# Substitutions in a minibinder against an alphaproteobacterial ester cyclase

The target was an ester cyclase from Alphaproteobacteria, possibly one domain of the full protein. The binder was a 71-residue minibinder with three helices.

Target sequence: MSAEAAKAVVRRFYTELFRDLALAEECISPDYVDHNNADAGHGPNVLRSHVAALLHTFPDFTIETEDILAEGDRVVTRVSGRGTHAGTWMQIEPTGSVIHVKGINIDRVSNWRIVEHWGEADTVGMLIQMGVAPFSGRAIGEPPTPW

Starting binder sequence: MRSSLFSQFRLTPESKRVWLSFLKKAGFTEEYEEFARLLEEDDDDENMYRAFLAFLRKFRKRFGGFFFPPQ

Predicted structure:
């Protein structure tokens, strides 16, 4: 499979996943492993469970692909996620806050489906924006409020 | 004396209580007990920062990546 074909699979996944989880199964291998959560087992149900929890917390969650690069069967995606905190998350009642989270994912593609996933995201920034971090004030590198 | 680098990351009595409430509600019992002990002993904020970093390593390992775990 070409690098361009692998990029197309991954781009489609991130742009359409949060609209239709059945479509996510078209892009995810039965052998799928999320290396960030190896104890969750394998296959599309691992991903479906995680996305369902995310969409419960942020019903309007979307992902923008800022950069997408590929070498061989591995696709690297720099992403920005955005959502409104409108569902209970880890016993934290909805705040109505708009959350912005940036991340980088690596996905390996085989037979037109994603088979492996590695990712890192700004967990500290997420905790700050959710209002649960143990410190107050502006974090280093946090952008000023646009307004 | 110069401004502390920590002036951008202030641990206040209120933010510490918010964090403890989160740890308890979210079921991080061991982390809750450690932070509660540090707060009760009026311990150095450096120990609080160190405990928070240890939590982050555990949290990211278990719940890392872009997607959050199920509730």
């Amino acid at each position: 499979m070409s690098a361009e074909a692998a990029k197309a699979v991954v781009r489609r996944f991130y742009t359409e996943l949060f609209r239709d989880l059945a479509l996510a199964e078209e892009c995810i291998s039965p052998d799928y492993v999320d290396h960030n959560n190896a104890d969750a087992g394998h296959g599309p149900n691992v991903l479906r469970s995680h996305v369902a929890a995310l969409l419960h917390t942020f019903p309007d969650f979307t992902i923008e692909t800022e950069d997408i690069l590929a070498e061989g069967d591995r696709v690297v995606t720099r992403v920005s996620g955005r959502g409104t905190h409108a569902g209970t998350w880890m016993q934290i009642e909805p705040t109505g806050s708009v959350i912005h989270v940036k991340g980088i994912n690596i996905d390996r593609v085989s037979n037109w489906r994603i088979v492996e996933h590695w990712g890192e995201a700004d967990t500290v920034g997420m905790l700050i924006q959710m209002g649960v971090a143990p410190f107050s004030g502006r974090a280093i590198g946090e952008p000023p409020t646009p307004w | 004396m110069r401004s502390s680098l920590f002036s951008q990351f202030r641990l206040t009595p209120e933010s510490k209580r918010v964090w403890l409430s989160f740890l308890k509600k979210a079921g991080f019992t061991e982390e809750y007990e450690e932070f509660a002990r540090l707060l009760e002993e009026d311990d150095d904020d450096e120990n609080m920062y160190r405990a928070f970093l240890a939590f982050l390593r555990k949290f990211r390992k278990r719940f890392g990546g872009f997607f959050f775990p199920p509730q």

The site on the target included a loop bearing Trp89, Met90 and Ile92, a helix bearing Thr123 to Leu127, and a loop running through Val132 to Ser136. In the starting design, binder helix 1 lay against both loops, while helix 3 met the target helix and formed a salt bridge to target Glu120.

Every gain, loss and neutral effect below, like every structure, was computed rather than measured. Each mutant was built from and compared with the template, meaning the best design up to that point.

## 1. F55L/P70K

Predicted binding by the F55L/P70K mutant fell far behind that of the starting design. Binder Phe55 had grazed target Leu127, and Pro70, in the binder's tail, had grazed target His50 and Ala53. The mutant could not be placed reliably on the target. Such light contacts did not explain the loss, although removing an aromatic ring or a rigid proline may have altered the binder's shape.

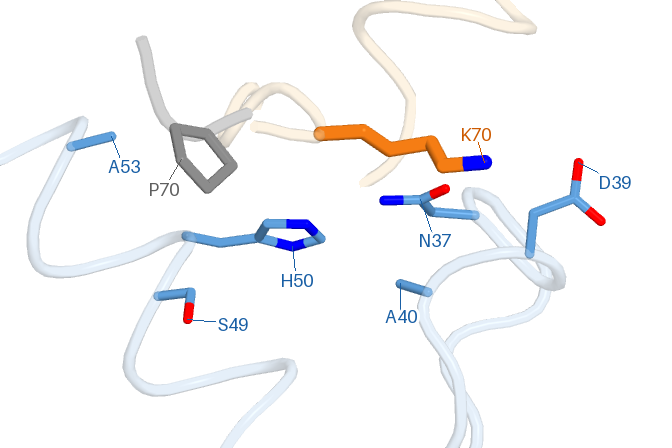
P70K laid onto the earlier pose near target Ser49, His50 and Ala53, with the old side chain gray, the new one orange and target residues blue. Here and below, any dashes link polar atoms that lie close in one sampled model; the description keeps to bonds found in a majority of the models.

## 2. W19F/P69L

W19F/P69L was predicted to make the design bind far better. In binder helix 1, Phe19 retained the tryptophan's contacts with target Ala133 and Pro134 but not Val132. Binder Pro69 had brushed target His50, whereas Leu69 found no lasting partner. The binder shifted, bringing its Phe55 against target Leu127 and its Phe59 against target Trp89 and Leu127, while its Phe68 left target Phe58. A smaller ring or a freer tail may have let helix 3 settle more closely. This mutant became the template.

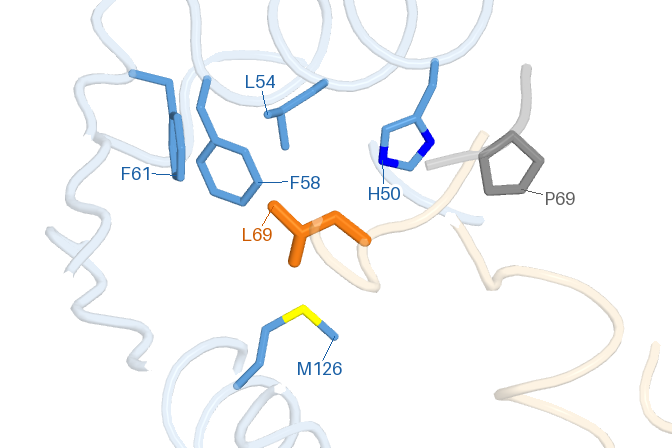
P69L near target His50, Leu54 and Phe58, with the old binder laid onto the new pose.

## 3. F9G/R10E/L56Q

Overall, F9G/R10E/L56Q was expected to bind more weakly than the template. Binder Gly9 kept only a trace of the phenylalanine's packing against target Phe135, and Glu10 lacked the arginine's backbone hydrogen bond to target Ser136. Binder Gln56 still met target Val124. The pose moved, and binder Ser15 lost its hydrogen bond to target Pro134, suggesting a looser hold on that target loop.

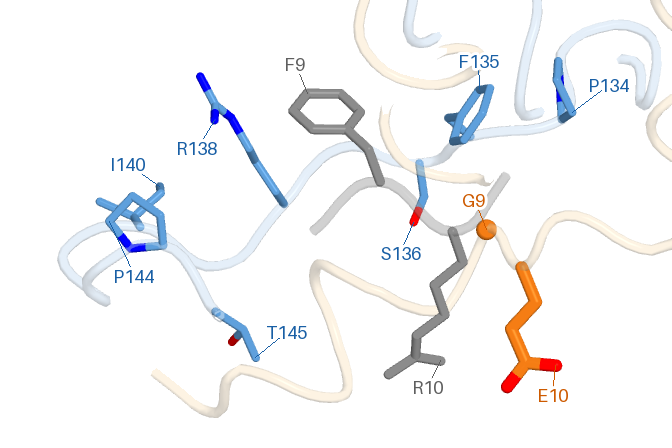
R10E and F9G beside target Pro134, Phe135 and Ser136.

## 4. F19W/F52Q/G65L

F19W/F52Q/G65L was flagged for a large predicted loss of affinity. Binder Phe52 had rested on target Val124, Pro134 and Phe135, binder Phe19 on target Ala133 and Pro134, and binder Gly65 had skirted target Asn37 and His50. No dependable pose emerged. A polar glutamine would suit that nonpolar patch poorly, but the restored tryptophan or added bulk in the tail could also have contributed.

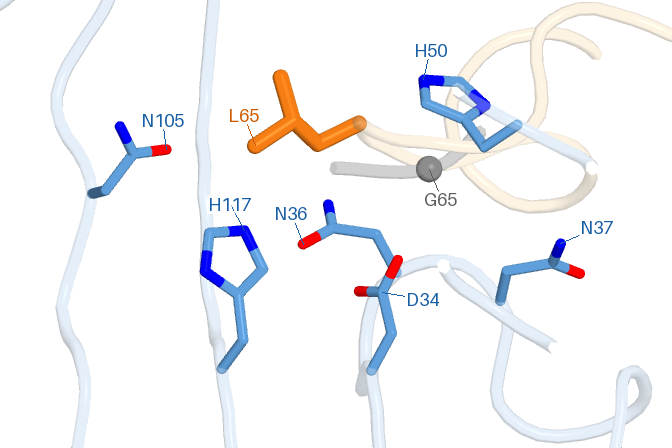
G65L laid onto the earlier pose near target Asn36, Asn37 and His50.

## 5. F9I/F22I/F68L

Modelled binding by F9I/F22I/F68L trailed that of the template by a wide margin. In the template, binder Phe9 lay against target Phe135, binder Phe22 against target Trp89, Met90, Ile92 and Val132, and binder Phe68 against target Ala121. The mutant's position on the target was uncertain. All the replacements were hydrophobic, so ring size or shape probably mattered at one or more of these positions.

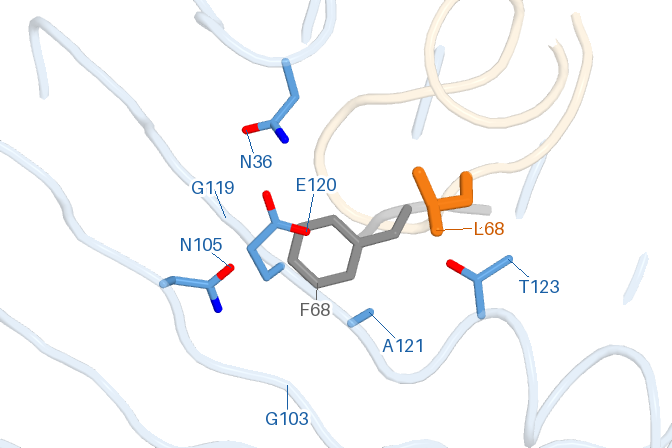
F68L near target Gly119, Glu120 and Ala121.

## 6. S3L/F22Y/F68Y

With S3L/F22Y/F68Y, the design was predicted to bind worse. Binder Tyr22 hydrogen-bonded to the backbone of target Met90 but no longer packed against target Trp89 or Met90. Binder residue 68 moved from target Ala121 to Asn37 and His50, and binder residue 3 stayed unengaged. In the shifted pose, binder Lys25 gained a salt bridge to target Glu93, while binder Ala26 and Phe28 left target Met90. The new polar bonds apparently did not repay the lost packing.

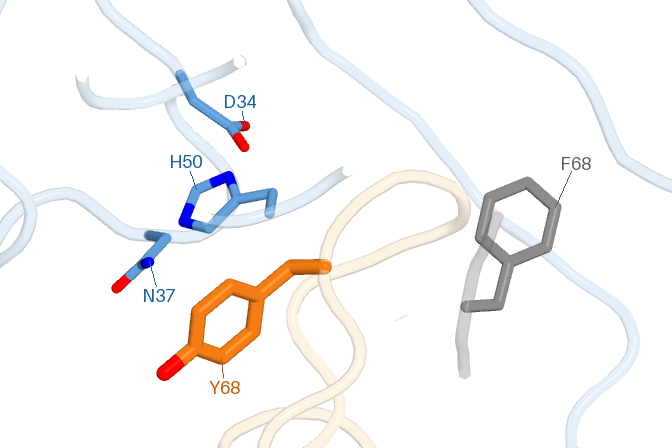
F68Y near target Asp34, Asn37 and His50, with the old binder laid onto the new pose.

## 7. Q8R/E34D

All told, Q8R/E34D was computed to bind much as the template did, and it was not carried forward. Neither binder position 8, in the N-terminal loop, nor position 34, in helix 2, held a stable contact with the target before or after, which fitted the neutral result.

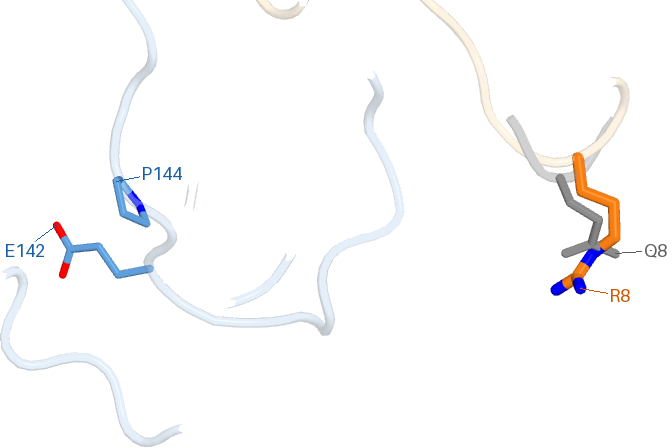
Q8R near target Glu142 and Pro144.

## 8. Q8R/F67L

Q8R/F67L registered as roughly neutral for predicted affinity, leaving the template unchanged. Binder Arg8 again had no regular partner. In the tail, Phe67 had lightly touched target Phe18 and Ile63, and Leu67 reached only the edge of target Phe18. The ring seemed to supply little that leucine could not.

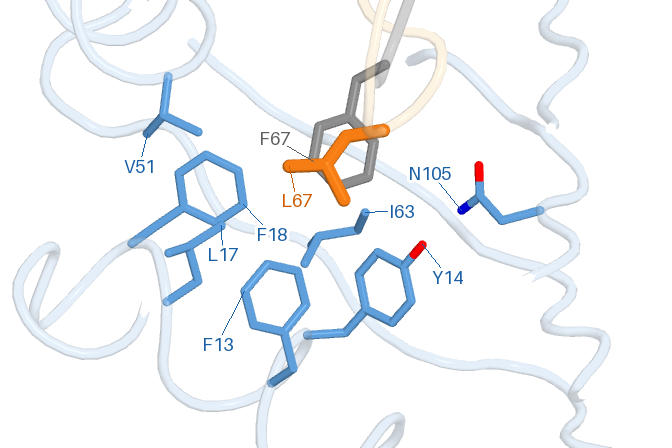
F67L near target Leu17, Phe18 and Ile63.

## 9. S3G/F63L/Q71F

Predicted binding by S3G/F63L/Q71F fell short of the template's. In binder helix 3, Phe63 had leaned on target Met90, whereas Leu63 only brushed target Met126. The pose changed, and the binder's terminal residue exchanged faint contacts with target Asn37 and His50 for packing against target Phe61, Val101 and Ala121. Binder position 3 remained free. Losing the ring beside the methionine may have outweighed the new terminal contacts.

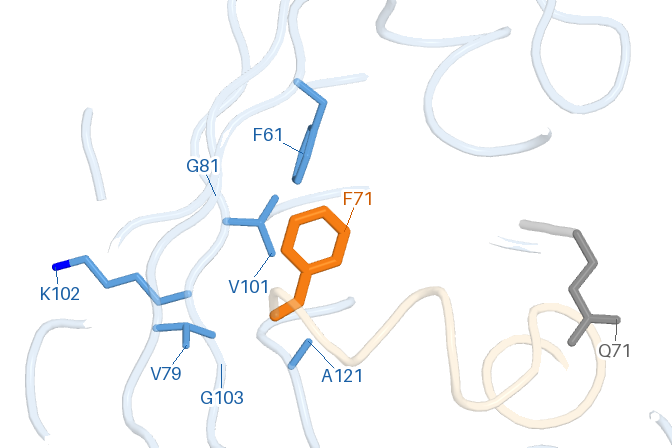
Q71F near target Phe61, Val101 and Ala121, with the old binder laid onto the new pose.

## 10. F52Y/F67H

F52Y/F67H made the design a far poorer binder in the prediction. Binder Tyr52 stayed against target Pro134 and Phe135 but lost Val124. Binder residue 67 left the fringe of target Phe18 and Ile63 for target His50, and binder Phe68 came away from target Ala121 as the pose shifted. A hydroxyl in the nonpolar patch around binder position 52 could be costly, though its effect could not be separated from that of the more polar residue 67.

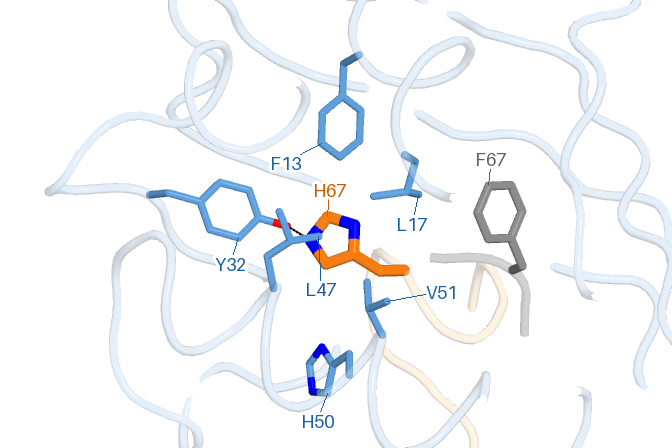
F67H near target Leu47, His50 and Val51, with the old binder laid onto the new pose.

## 11. F9W/G65D

On balance, F9W/G65D was expected to bind about as well as the template and was not adopted. Binder Trp9 kept the contact with target Phe135 and extended to target Val124 and Ile140. Binder Asp65 met target Gly119, replacing the glycine's slight contacts with target Asn37 and His50, while binder Phe59 lost target Leu127. A larger ring thus appeared to fit at position 9, without a net benefit in this pairing.

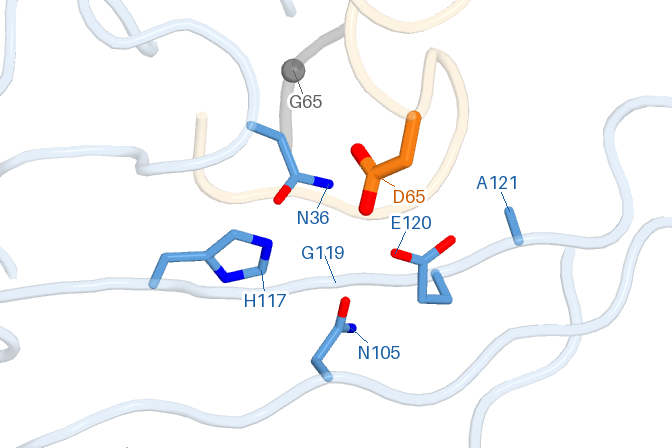
G65D near target His117, Gly119 and Glu120, with the old binder laid onto the new pose.

## 12. K25Q/R60N

K25Q/R60N carried a predicted loss of affinity. Binder Arg60 had formed a salt bridge with target Glu120; the shorter, uncharged Asn60 instead hydrogen-bonded to and packed against target Thr123. Binder residue 25 remained at the margin of target Gln91 and Ile92, and binder Phe59 lost target Leu127. The missing charge pair was a plausible cause, although R60N was not tested alone.

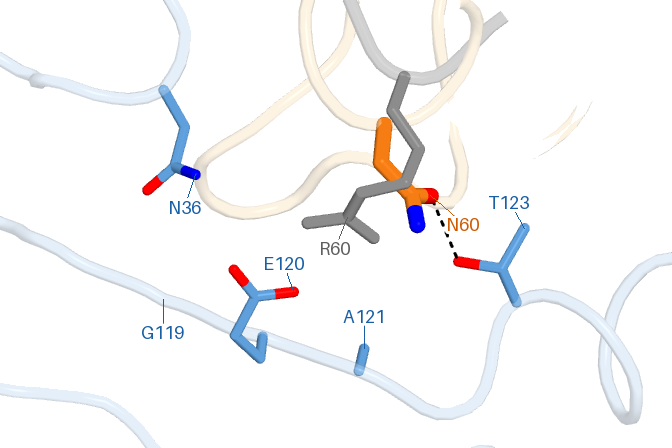
R60N near target Glu120 and Thr123.

## 13. F22W/L56S/L69D

Computed binding by F22W/L56S/L69D resembled that of the template, which was retained. Binder Trp22 traded packing against target Trp89 and Met90 for a hydrogen bond to the Met90 backbone and contact with target Leu127, keeping Ile92 and Val132. Binder Ser56 still met target Val124, and binder residue 69 stayed unengaged. The pose shifted and the salt bridge to target Glu120 broke, but binder Lys25 hydrogen-bonded to the backbone of target Gln91 and binder Phe19 reached target Val132. These gains may have offset the losses.

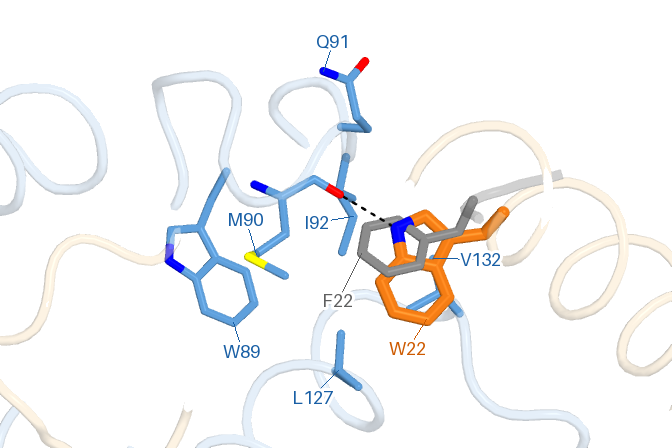
F22W among target Trp89, Met90, Ile92, Leu127 and Val132.

## 14. L69E/Q71N

L69E/Q71N made little difference to predicted binding and was not kept. Binder Glu69 grazed target Ala53, where the leucine had no fixed partner, and binder residue 71 moved its light contact from target Asn37 and His50 to Ser49. In the altered pose, binder Phe67 took over target Ala121 from binder Phe68, which moved to target Ala53 and Thr57. The tail seemed able to adopt comparably favorable arrangements.

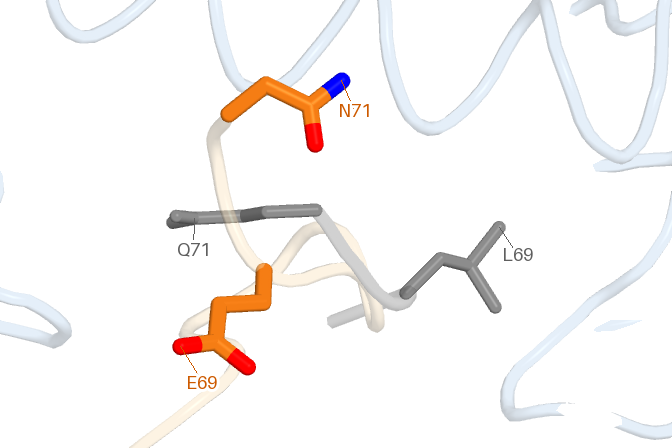
L69E and Q71N, with the old binder laid onto the new pose and no target residue close enough to be drawn.

## 15. F22G/F68P

Taken together, F22G/F68P was predicted to weaken binding greatly, and no reliable complex was obtained. Glycine removed the ring that had sat among target Trp89, Met90, Ile92 and Val132, and could also have destabilized binder helix 1. Proline removed the ring at target Ala121 and would restrict the tail's backbone. Either substitution might have been responsible.

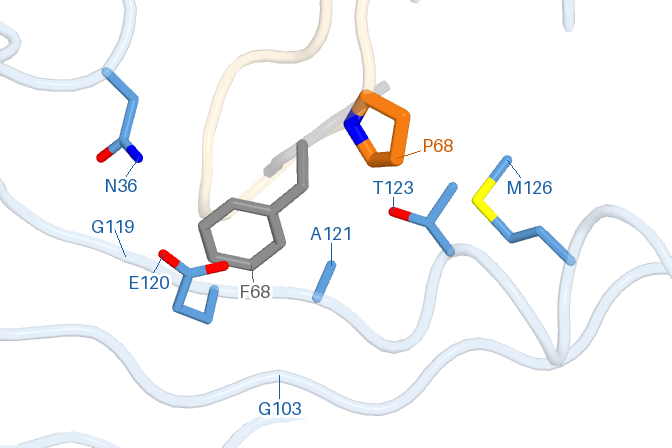
F68P near target Glu120, Ala121 and Thr123.

## 16. T12F/F35I

The prediction for T12F/F35I pointed to a large loss of affinity. Binder Thr12, in the loop before helix 1, had only skimmed target Pro134 and Ser136, and binder Phe35, in helix 2, had skimmed target Pro134. The mutant had no well-defined pose, which these marginal contacts did not explain. The substitutions may have disturbed the binder's own fold.

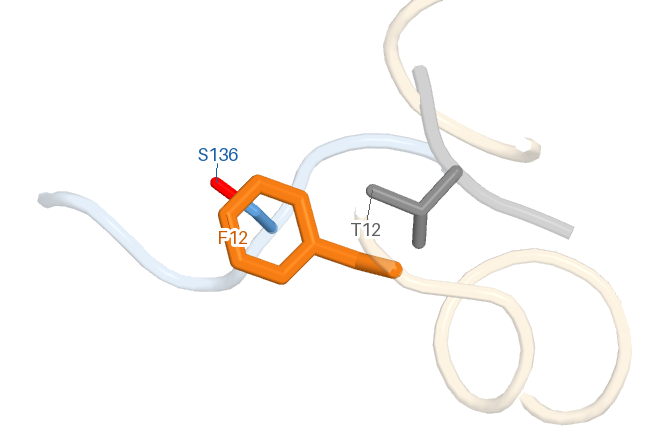
T12F laid onto the earlier pose near target Ser136.

## 17. F59Y/P70I

Modelled binding by F59Y/P70I lagged behind the template's. Binder Phe59 had nestled among target Trp89, Met90, Thr123, Met126 and Leu127, but Tyr59 held none of these steadily. At the previously unengaged binder position 70, isoleucine just reached target Ala53 and Trp89. As the pose moved, binder Phe63 gained a backbone hydrogen bond to target Thr123, while binder Phe55 and Leu56 lost target Leu127 and Val124, respectively. The largely nonpolar pocket may have disfavored the added hydroxyl.

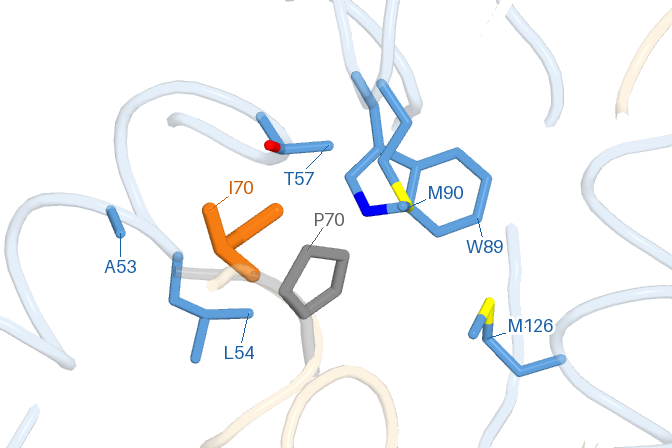
P70I near target Ala53, Leu54 and Trp89.

## 18. L11F/F63Y/F67L

L11F/F63Y/F67L was predicted to make the design bind better. Binder Phe11 kept the leucine's contacts with target Pro134 and Phe135, and binder Tyr63 stayed against target Met90. Binder Leu67 packed against target Leu54 and Phe61, where the phenylalanine had only brushed target Phe18 and Ile63. Because F67L had been neutral alongside Q8R, the gain may have come from the broader ring at position 11, the tyrosine, or the combination. This mutant became the template.

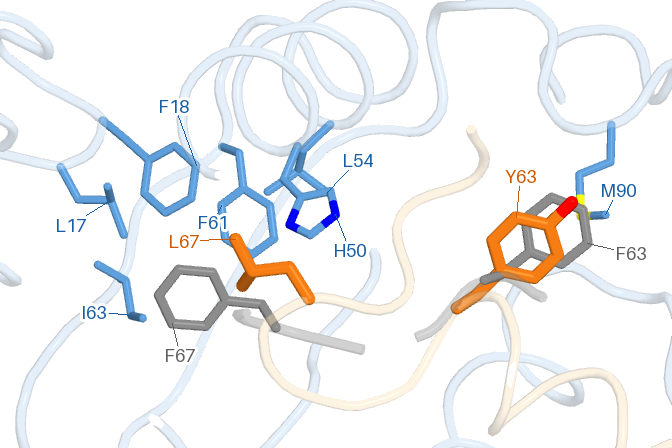
F67L and F63Y with target Leu54, Phe61 and Met90.

## 19. K25I/Y63L

Overall, K25I/Y63L was expected to bind more weakly than the new template. Binder Ile25 settled against target Gln91, which the lysine had only grazed, and binder Gly65 gained a backbone hydrogen bond to target Asp34. However, binder Leu63 gave up target Met90 for slight contacts with target Thr123 and Met126. As in mutant 9, this suggested that an aromatic ring at position 63 suited the methionine better than leucine did.

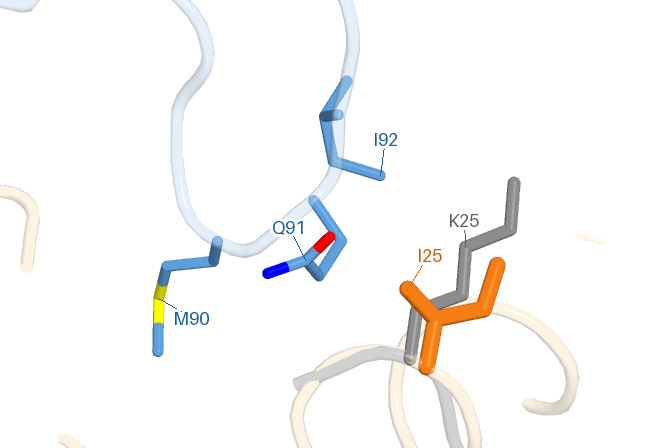
K25I beside target Met90, Gln91 and Ile92.

## The best design and what the target favored

Mutant 18 was the best design, carrying L11F/W19F/F63Y/F67L/P69L, and was predicted to bind far better than the starting design.

Final binder sequence: MRSSLFSQFRFTPESKRVFLSFLKKAGFTEEYEEFARLLEEDDDDENMYRAFLAFLRKFRKRYGGFLFLPQ

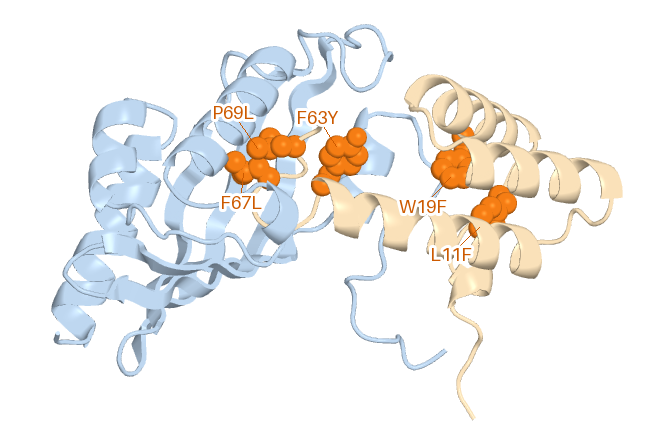
The final complex, with the target pale blue, the binder pale orange and the side chains that differ from the start shown as orange spheres.

Its interface was confidently modelled and mostly hydrophobic. The predictions favored phenylalanine at binder position 52, against target Val124, Leu127, Pro134 and Phe135, and at binder position 59, against target Trp89, Met90, Thr123 and Met126. Around target Met90 they favored further binder rings: phenylalanine or possibly tryptophan at 22, and phenylalanine or tyrosine at 63. Target Ala133 to Phe135 was best covered by aromatic residues at binder positions 9, 11 and 19, supported by hydrogen bonds from the binder's Arg10 backbone and Ser15. Binder Arg60 paired with target Glu120, although one mutant lost that bridge without a net penalty.

In the binder's tail, Phe66 lay against target Tyr14, Leu17, Phe18, Ile63 and His117 but was never varied. Binder Leu67 and Leu69 both met target Leu54, and binder Phe68 met target Ala121. Position 69 also tolerated acidic residues in the earlier template.

Since every mutant combined substitutions, these preferences remained inferences. The predictions argued against tyrosine at binder positions 22, 52 and 59, against removing the rings at 9, 22, 52, 55, 63 and 68, and against returning to tryptophan at 19. They also cautioned against treating lightly engaged binder residues such as Thr12, Phe35 and Pro70 as freely replaceable. In general, they favored preserving close nonpolar packing over exchanging it for new polar bonds.